# Reading a nanobody interface on a GCN5-family acetyltransferase

The target is a GCN5-family acetyltransferase from Micrococcales, shown here as what may be a single domain. Enzymes of this family transfer acetyl groups from acetyl-CoA.

Target sequence: MTFAPMPDQLATERFLLTRERATDADWLAELFTTRGTGVVTPAMAQERIAGMHALTRDHGIGAYVLRPRDGGPPAGYAAIVVGRGTVEEPELAYELLPEARGRGYATEAARCVLGAAFATGRERIWATVRTWNTPSLRVLEKLGGFRVDRETTDDDGVVRWHVREERTVSP

The binder is a nanobody, a single antibody domain that reaches its target mainly through three loops, CDR1, CDR2 and CDR3.

Starting binder sequence: EVQLVESGGGLVQAGGSLRLFCAASGFSIKYFAMAWLRQAPGKRREWVALIFIRGTAYYADSVKDRFTISRDNAKNTVSLQMNSLKPEDTAIYFCARTFGDEYVLWGQGTQVTVSS

A model of the two together, with the target as the first chain:
């Protein structure tokens, strides 16, 4: 592997960004259920946590939980994942619990996570977002530096592929 | 080249069995929940089975107790054992890598035809 690992913990103005823990399964299951595609149980959420832990162990990327510095409940996650990409050119992903939305939390966390992802030595980070997902698209706009590479279509609609490129310093 | 390649489809009499295979290349399946979906003629693609990284599996009601999904992380394959096949199981079967509730990488599919 030619990339440095992302840190196990990051910090923003309002959050400690920590790895997912087994004790996050209940609220993660609740979050995933709010997507409206069916009930997600805590056992299913535990499987996702295990997958993220394996990805972190082997490739130094993965998910961060937004833990408010003021001691409130977790607000959601921000992550560098494979998604539709690769380990070498991974994706930025983020998702908030409904009660945490509309407060700039996703942008704050995603900016921090994205910076840490580029600090690994990666030159391209993707974000693939459904065109109907206006809140996620707005976060990308606020982050800046993403260009639309292409759109793809499947049975569930259109996926817009955004990419942000950061050039390494030449010797 | 990240890809999934399905195989093992064919023509079978009702009540028979088939085993489908999905070979992944360019990535390791061990990090992902993997799924089988199917598309019957004139129908939308529908979920059939899902297997998580530690082997826990879930099935659509229409195939429960007849189909078994399994994974072999060492060989980088997913399989679907299909027993007690019915004509309504006739479809193109697709293997998929998941990302949350999305299916983000697909194979070309393998045709299963169940004659009455």
């Amino acid at each position: 592997m030619t990339f440095a690992p992302m840190p196990d913990q990051l910090a923003t103005e309002r959050f400690l960004l920590t790895r997912e823990r087994a004790t996050d399964a209940d609220w993660l299951a609740e979050l995933f259920t709010t997507r409206g595609t069916g009930v997600v149980t805590p056992a299913m959420a535990q499987e996702r946590i295990a997958g993220m832990h394996a990805l972190t162990r082997d490739h130094g990327i993965g998910a961060y939980v937004l833990r408010p510095r003021d001691g409130g409940p977790p607000a959601g996650y921000a992550a560098i994942v494979v998604g539709r990409g690769t380990v070498e050119e991974p994706e930025l992903a983020y998702e908030l619990l409904p009660e945490a939305r509309g407060r700039g939390y996703a942008t704050e966390a995603a900016r921090c996570v994205l910076g840490a992802a580029f600090a690994t030595g990666r030159e391209r980070i993707w974000a693939t977002v459904r065109t109907w997902n206006t809140p996620s698209l707005r976060v990308l706009e606020k982050l800046g530096g993403f260009r639309v590479d292409r759109e793809t279509t499947d049975d569930d609609g259109v996926v817009r592929w955004h990419v942000r490129e950061e050039r390494t310093v030449s010797p | 080249e990240v890809q999934l390649v399905e195989s093992g489809g064919g023509l079978v009499q009702a009540g028979g069995s088939l085993r489908l295979f999905c070979a992944a290349s360019g990535f390791s399946i061990k990090y992902f929940a993997m799924a089988w979906l199917r598309q019957a003629p004139g129908k939308r693609r529908e979920w059939v089975a899902l297997i998580f990284i530690r082997g826990t599996a879930y099935y659509a009601d229409s195939v429960k107790d007849r189909f078994t999904i399994s994974r072999d992380n060492a060989k980088n394959t997913v399989s679907l054992q299909m027993n007690s096949l019915k004509p309504e199981d006739t479809a193109i079967y697709f293997c998929a890598r998941t990302f949350g509730d999305e299916y983000v990488l697909w194979g070309q599919g393998t045709q299963v035809t169940v004659s009455s």

Residues are numbered sequentially along each chain, not by an antibody scheme. The structures are computed models, and every verdict on binding comes from computed interface scores, not from an experiment. Whether any of these designs really binds is unknown.

## The site and the starting contacts

The modelled site joined a helical face of the target to a neighboring patch of strands and loops. CDR1 sat at one end of the helical face, where the binder's Lys30 formed a salt bridge with the target's Asp58. The binder's Tyr31 lay against Ala54, Leu55, Asp58 and His59, with hydrogen bonds to the last two. CDR2 covered Met44, Glu47 and Ala50. CDR3 reached Arg35 and Thr37, then Val81, Gly83, Arg84 and Arg130.

Each mutant below was built on the template, meaning the best design up to that point.

## CDR3 and CDR2 across the site

The first mutant paired Phe99 to Asn with Glu102 to Thr. Introduced into this binder, the two were a large setback for predicted binding, so the template stayed as it was. Phe99 had rested on the target's Val81 and Gly83, while Glu102 had made salt bridges with Arg84 and Arg130. The model could place neither replacement with confidence. Both were polar and uncharged, so the likely cost was an aromatic contact, a charge pairing, or both; the pair does not say which.

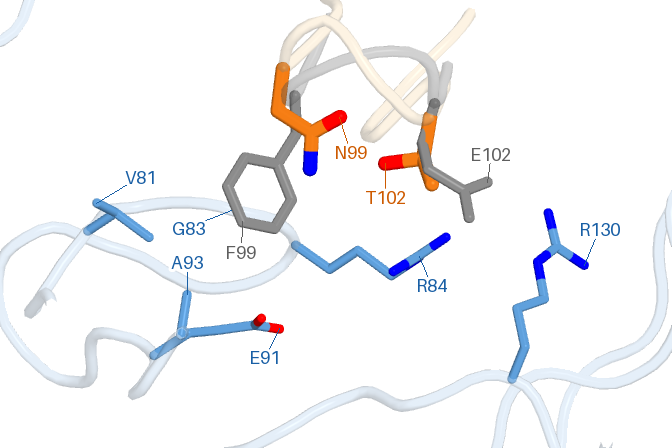
Phe99 to Asn and Glu102 to Thr, laid onto the earlier design's pose, near the target's Val81, Gly83, Arg84 and Arg130 (old side chains gray, new ones orange, target residues blue). Here and below, any dashes link polar atoms that lie close in one sampled model; a bond that most other predictions lack is treated as absent in the text.

The next mutant combined Arg54 to Leu in CDR2 with Gly100 to Lys in CDR3. Its predicted affinity for the target rose relative to the template, and it became the new template. Leu54 gave up Arg54's salt bridge with Glu47 but kept the backbone hydrogen bond to that residue and the contact with Ala50. Lys100 now lay against Arg35, which Gly100 had only grazed, and the binder's Asp101 gained a salt bridge with the same arginine. Fuller contact around Arg35 may have helped, but the two mutations were not separated.

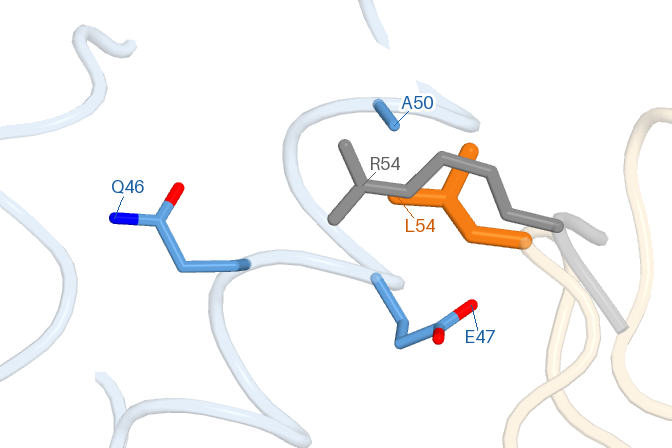
Arg54 to Leu beside the target's Gln46, Glu47 and Ala50.

Then came Glu102 to Arg, alone. With it, the binder's affinity for the target was predicted to fall by a wide margin, and the template was kept. Glu102 had paired with Arg84 and Arg130, despite having the like-charged Asp154 nearby. Arg102 had no confident position in the model. The probable reason is charge: a positive side chain had replaced a negative one in front of two arginines.

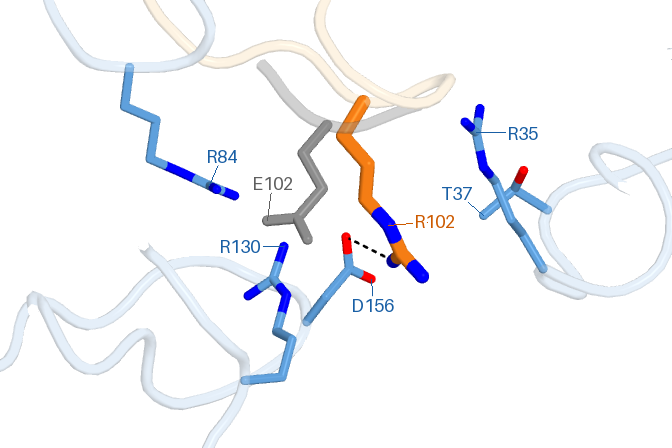
Glu102 to Arg near the target's Arg35, Thr37, Arg84, Arg130 and Asp156.

Phe52 to Trp in CDR2 was joined with Val104 to Phe in CDR3. This mutant was dropped, as it was predicted to bind the target much worse. Phe52 had covered Met44 and Glu47, and Val104 had touched Arg84; neither new side chain could be placed reliably. Both were larger than the ones they replaced, so crowding is a plausible cause, though the blame cannot be divided between them.

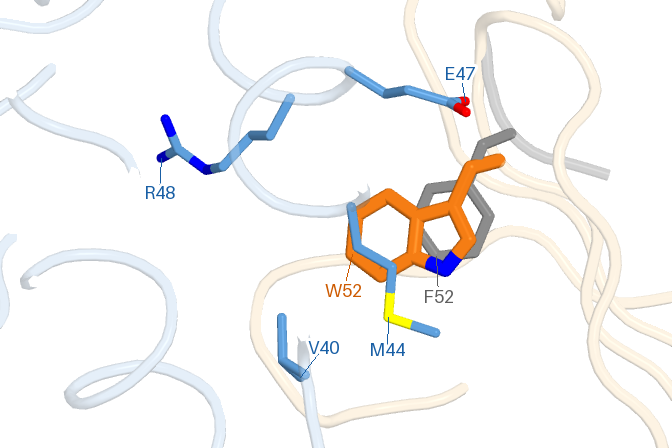
Phe52 to Trp near the target's Val40, Met44, Glu47 and Arg48.

## Positions 99, 53 and 100

The next mutation was Phe99 to Tyr. For the binder carrying it, association with the target was predicted to be favored over the template, and Tyr99 was carried forward. The ring still rested on Val81 and Gly83, while Phe99's contact with Glu91 was lost. The listed contacts therefore do not explain the gain. Tyrosine keeps the aromatic ring and adds a hydroxyl, which may suit a partly polar setting.

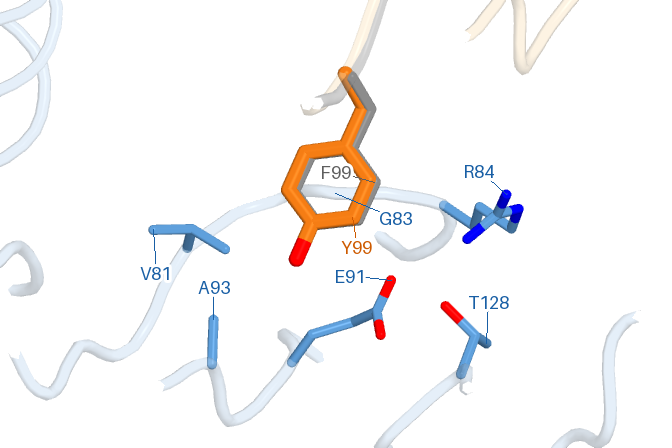
Phe99 to Tyr near the target's Val81, Gly83, Arg84, Glu91, Ala93 and Thr128.

Ile53 to Val followed in CDR2. Introduced into this binder, it was an improvement for predicted binding, and the template took it on. The contacts read the same before and after: a hydrogen bond from the binder's backbone to Glu47, and side-chain contact with Gly51. Valine is slightly smaller than isoleucine, so an easier fit is a reasonable guess, but the contacts do not prove it.

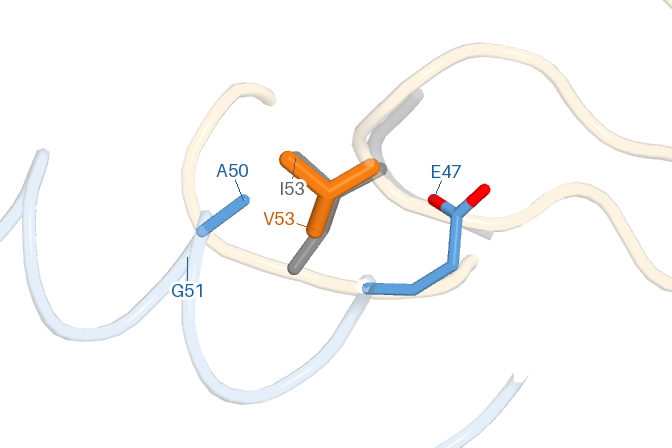
Ile53 to Val beside the target's Glu47, Ala50 and Gly51.

Lys100 to Arg came next in CDR3. For this variant, predicted affinity for the target stayed about level with the template, which was left unchanged. Arg100 kept the contact with Arg35 and added a salt bridge with Glu95 on a strand. It also brought its own positive charge close to Arg35, and that repulsion may have offset the new attraction.

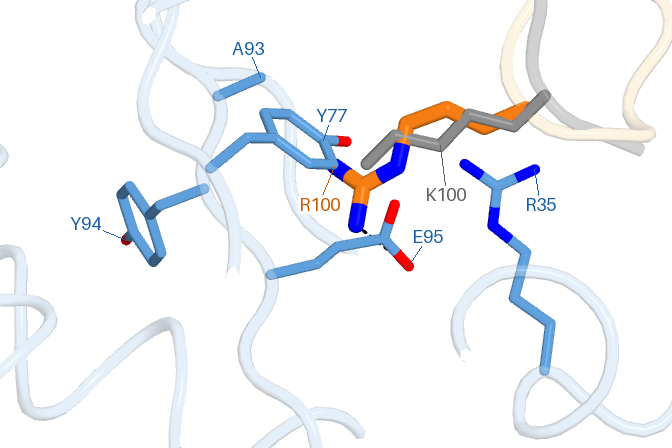
Lys100 to Arg near the target's Arg35, Tyr77, Ala93, Tyr94 and Glu95.

## CDR1 against the helical face

One mutant joined Tyr31 to Asp in CDR1 with Lys100 to Gly in CDR3. With both, the binder's affinity for the target was predicted to fall far, and the template was kept. Asp31 held its hydrogen bond to His59 but lost Tyr31's broad contact with the helix and sat close to the like-charged Asp58. Gly100 only skimmed Arg35 and Arg48. Elsewhere, Val53 lost its backbone hydrogen bond to Glu47. Charge repulsion at Asp58 is a likely contributor, but this pair alone cannot assign the loss.

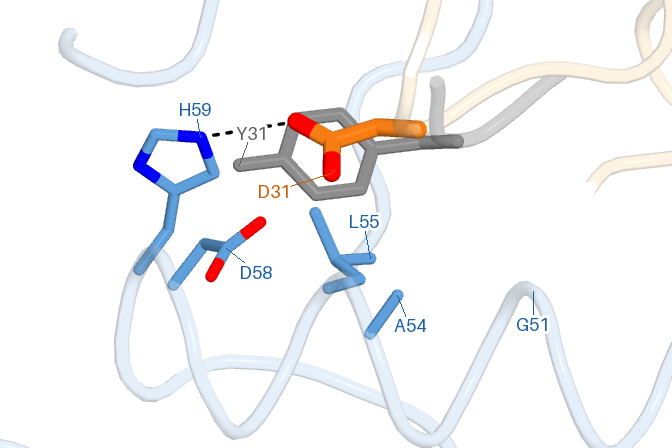
Tyr31 to Asp near the target's Gly51, Ala54, Leu55, Asp58 and His59.

Phe32 to Tyr was then paired with Glu102 to Asp. This mutant was dropped too, predicted to bind the target worse. Tyr32 still lay against Val82, and Asp102 kept both salt bridges, to Arg84 and Arg130. These contacts do not account for the drop. Aspartate's shorter reach or tyrosine's added hydroxyl might matter, but neither was tested alone.

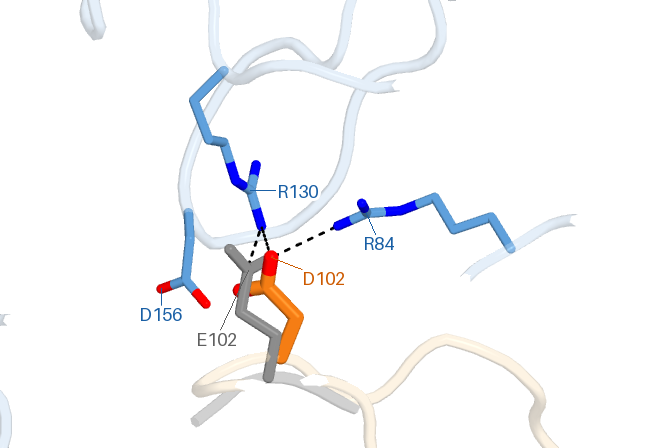
Glu102 to Asp near the target's Arg84, Arg130 and Asp156.

Tyr31 to Asp was also made by itself, with Lys100 in place. For the binder carrying it, association with the target was predicted to be strongly disfavored relative to the template, which did not change. The contacts at position 31 matched those in the earlier pair: a hydrogen bond to His59, crowding by Asp58's like charge, and no packing against Ala54 or Leu55. This single mutation was thus enough for a large predicted loss, most simply read as lost aromatic contact plus repulsion.

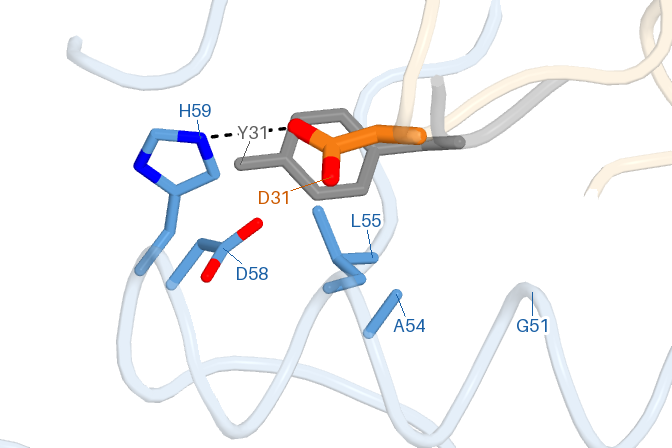
Tyr31 to Asp, made alone, near the target's Gly51, Ala54, Leu55, Asp58 and His59.

## Positions 99 and 54 again

Tyr99 to Leu swapped an aromatic side chain for an aliphatic one. Introduced into this binder, it was a large setback for predicted binding, and Tyr99 stayed. Leu99 had no dependable position over Val81 and Gly83. Leucine is greasy but has no ring, which suggests that the aromatic shape matters here, beyond hydrophobicity alone.

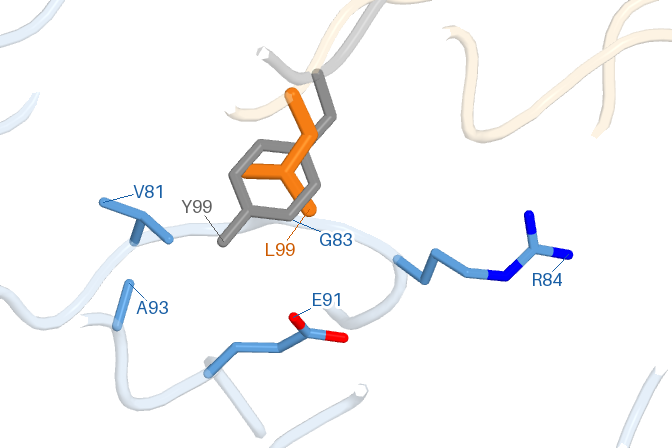
Tyr99 to Leu near the target's Val81, Gly83, Arg84, Glu91 and Ala93.

Leu54 to Arg restored the starting residue in the newer template. For this variant, predicted affinity for the target stayed about level, so Leu54 was retained. Arg54 regained the salt bridge with Glu47 and also touched Gln46, while the backbone hydrogen bond and the contact with Ala50 persisted. The cost of pinning down a long, charged side chain may have cancelled the added attraction.

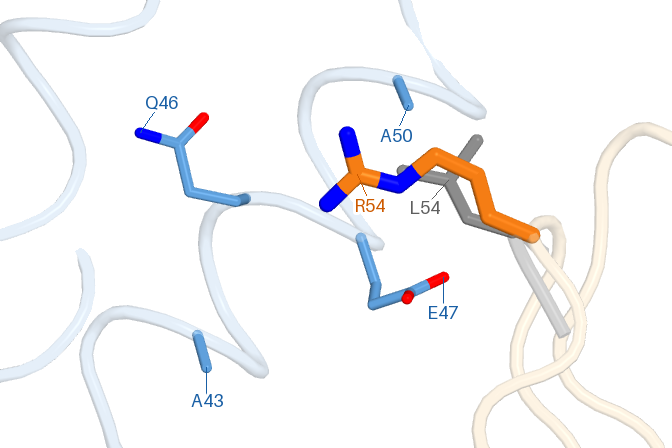
Leu54 to Arg near the target's Ala43, Gln46, Glu47 and Ala50.

## Position 32 and the neighboring loops

Phe32 to Asp was combined with Lys100 to Ile. With both, the binder's affinity for the target was predicted to fall far, and the template held. Asp32 found no steady partner where Phe32 had covered Val82. Ile100 moved onto the target's own Phe32 and Val40, and Tyr99 gained hydrogen bonds to Arg35 and Gly83, yet the prediction was still poor. A charged side chain is an unlikely match for Val82, though Ile100 may share the blame.

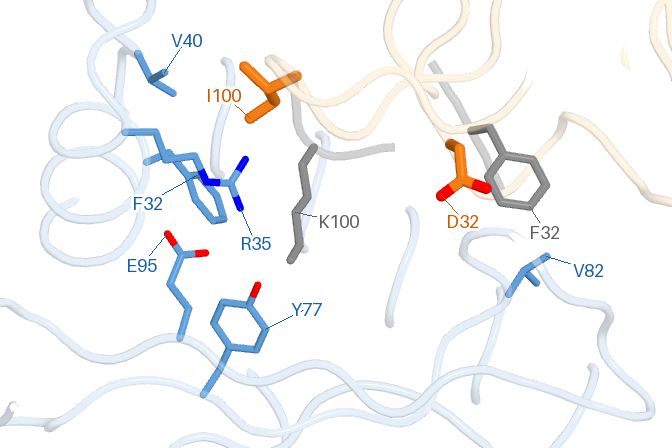
Lys100 to Ile and Phe32 to Asp near the target's Phe32, Arg35, Val40, Tyr77, Val82 and Glu95.

Phe32 to Asn was paired with Gly55 to Ser in CDR2. This mutant was dropped, predicted to bind the target worse. Asn32 made only slight contact with Val82, and Ser55 brushed Glu47 much as Gly55 had. Arg97 gained a hydrogen bond to the backbone of Gly85. The weakened contact at Val82 is the likelier reason, but the pair leaves room for doubt.

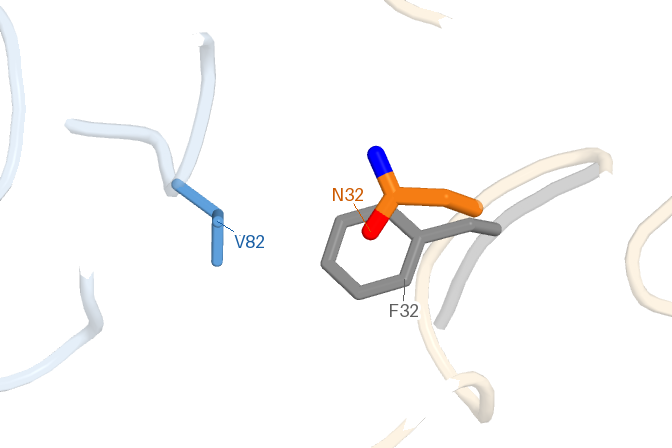
Phe32 to Asn beside the target's Val82.

Val53 to Ile was joined with Val104 to Ser. For the binder carrying both, association with the target was predicted to be strongly disfavored relative to the template, which again stood. Neither new side chain had a trustworthy position. Ile53 reversed an earlier favorable change, and Ser104 put a small polar group where valine had met Arg84. Either could have contributed.

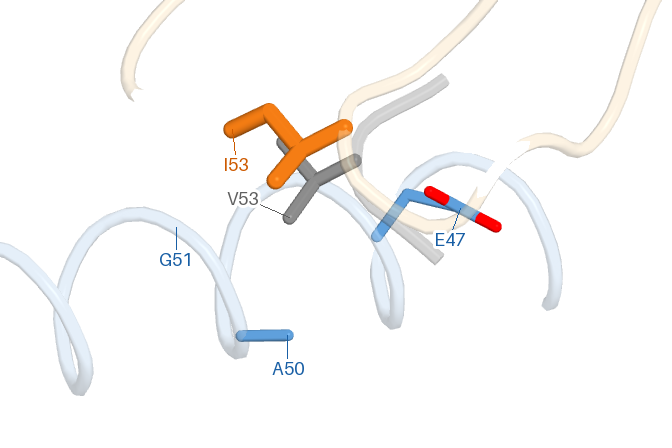
Val53 to Ile beside the target's Glu47, Ala50 and Gly51.

## The best design

The best design was therefore the template carrying Arg54 to Leu, Gly100 to Lys, Phe99 to Tyr and Ile53 to Val. It was predicted to bind far better than the starting binder, with a confidently modelled interface.

Final binder sequence: EVQLVESGGGLVQAGGSLRLFCAASGFSIKYFAMAWLRQAPGKRREWVALIFVLGTAYYADSVKDRFTISRDNAKNTVSLQMNSLKPEDTAIYFCARTYKDEYVLWGQGTQVTVSS

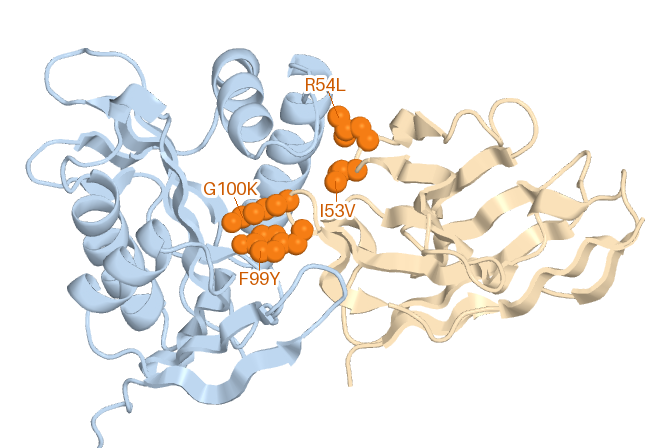
The whole final complex, with the target in pale blue, the binder in pale orange and the side chains that differ from the start as orange spheres.

## What this target wants from a binder

The predictions favor an aromatic side chain at position 99, over Val81 and Gly83: tyrosine ranked above phenylalanine, and leucine fell far behind. They also favor Tyr31 against the helix around Asp58 and His59, where aspartate was costly even alone.

At position 102, facing Arg84 and Arg130, they favor glutamate. Arginine there was strongly disfavored; threonine and aspartate also did poorly, but only alongside other mutations. Phe32 looks like the best choice over Val82, with the same caveat, since each of its replacements came with a partner.

In CDR2, valine at 53 was preferred to isoleucine. Position 54 was tolerant, with leucine and arginine about equal in the later template. At position 100, lysine and arginine were also about equal, while glycine and isoleucine were never tested alone in that template. Phe52 and Val104 remain sensible defaults, not proven needs, because their replacements failed only in pairs.

What the predictions advise against is negative charge beside Asp58, positive charge facing Arg84 and Arg130, and loss of the ring at position 99.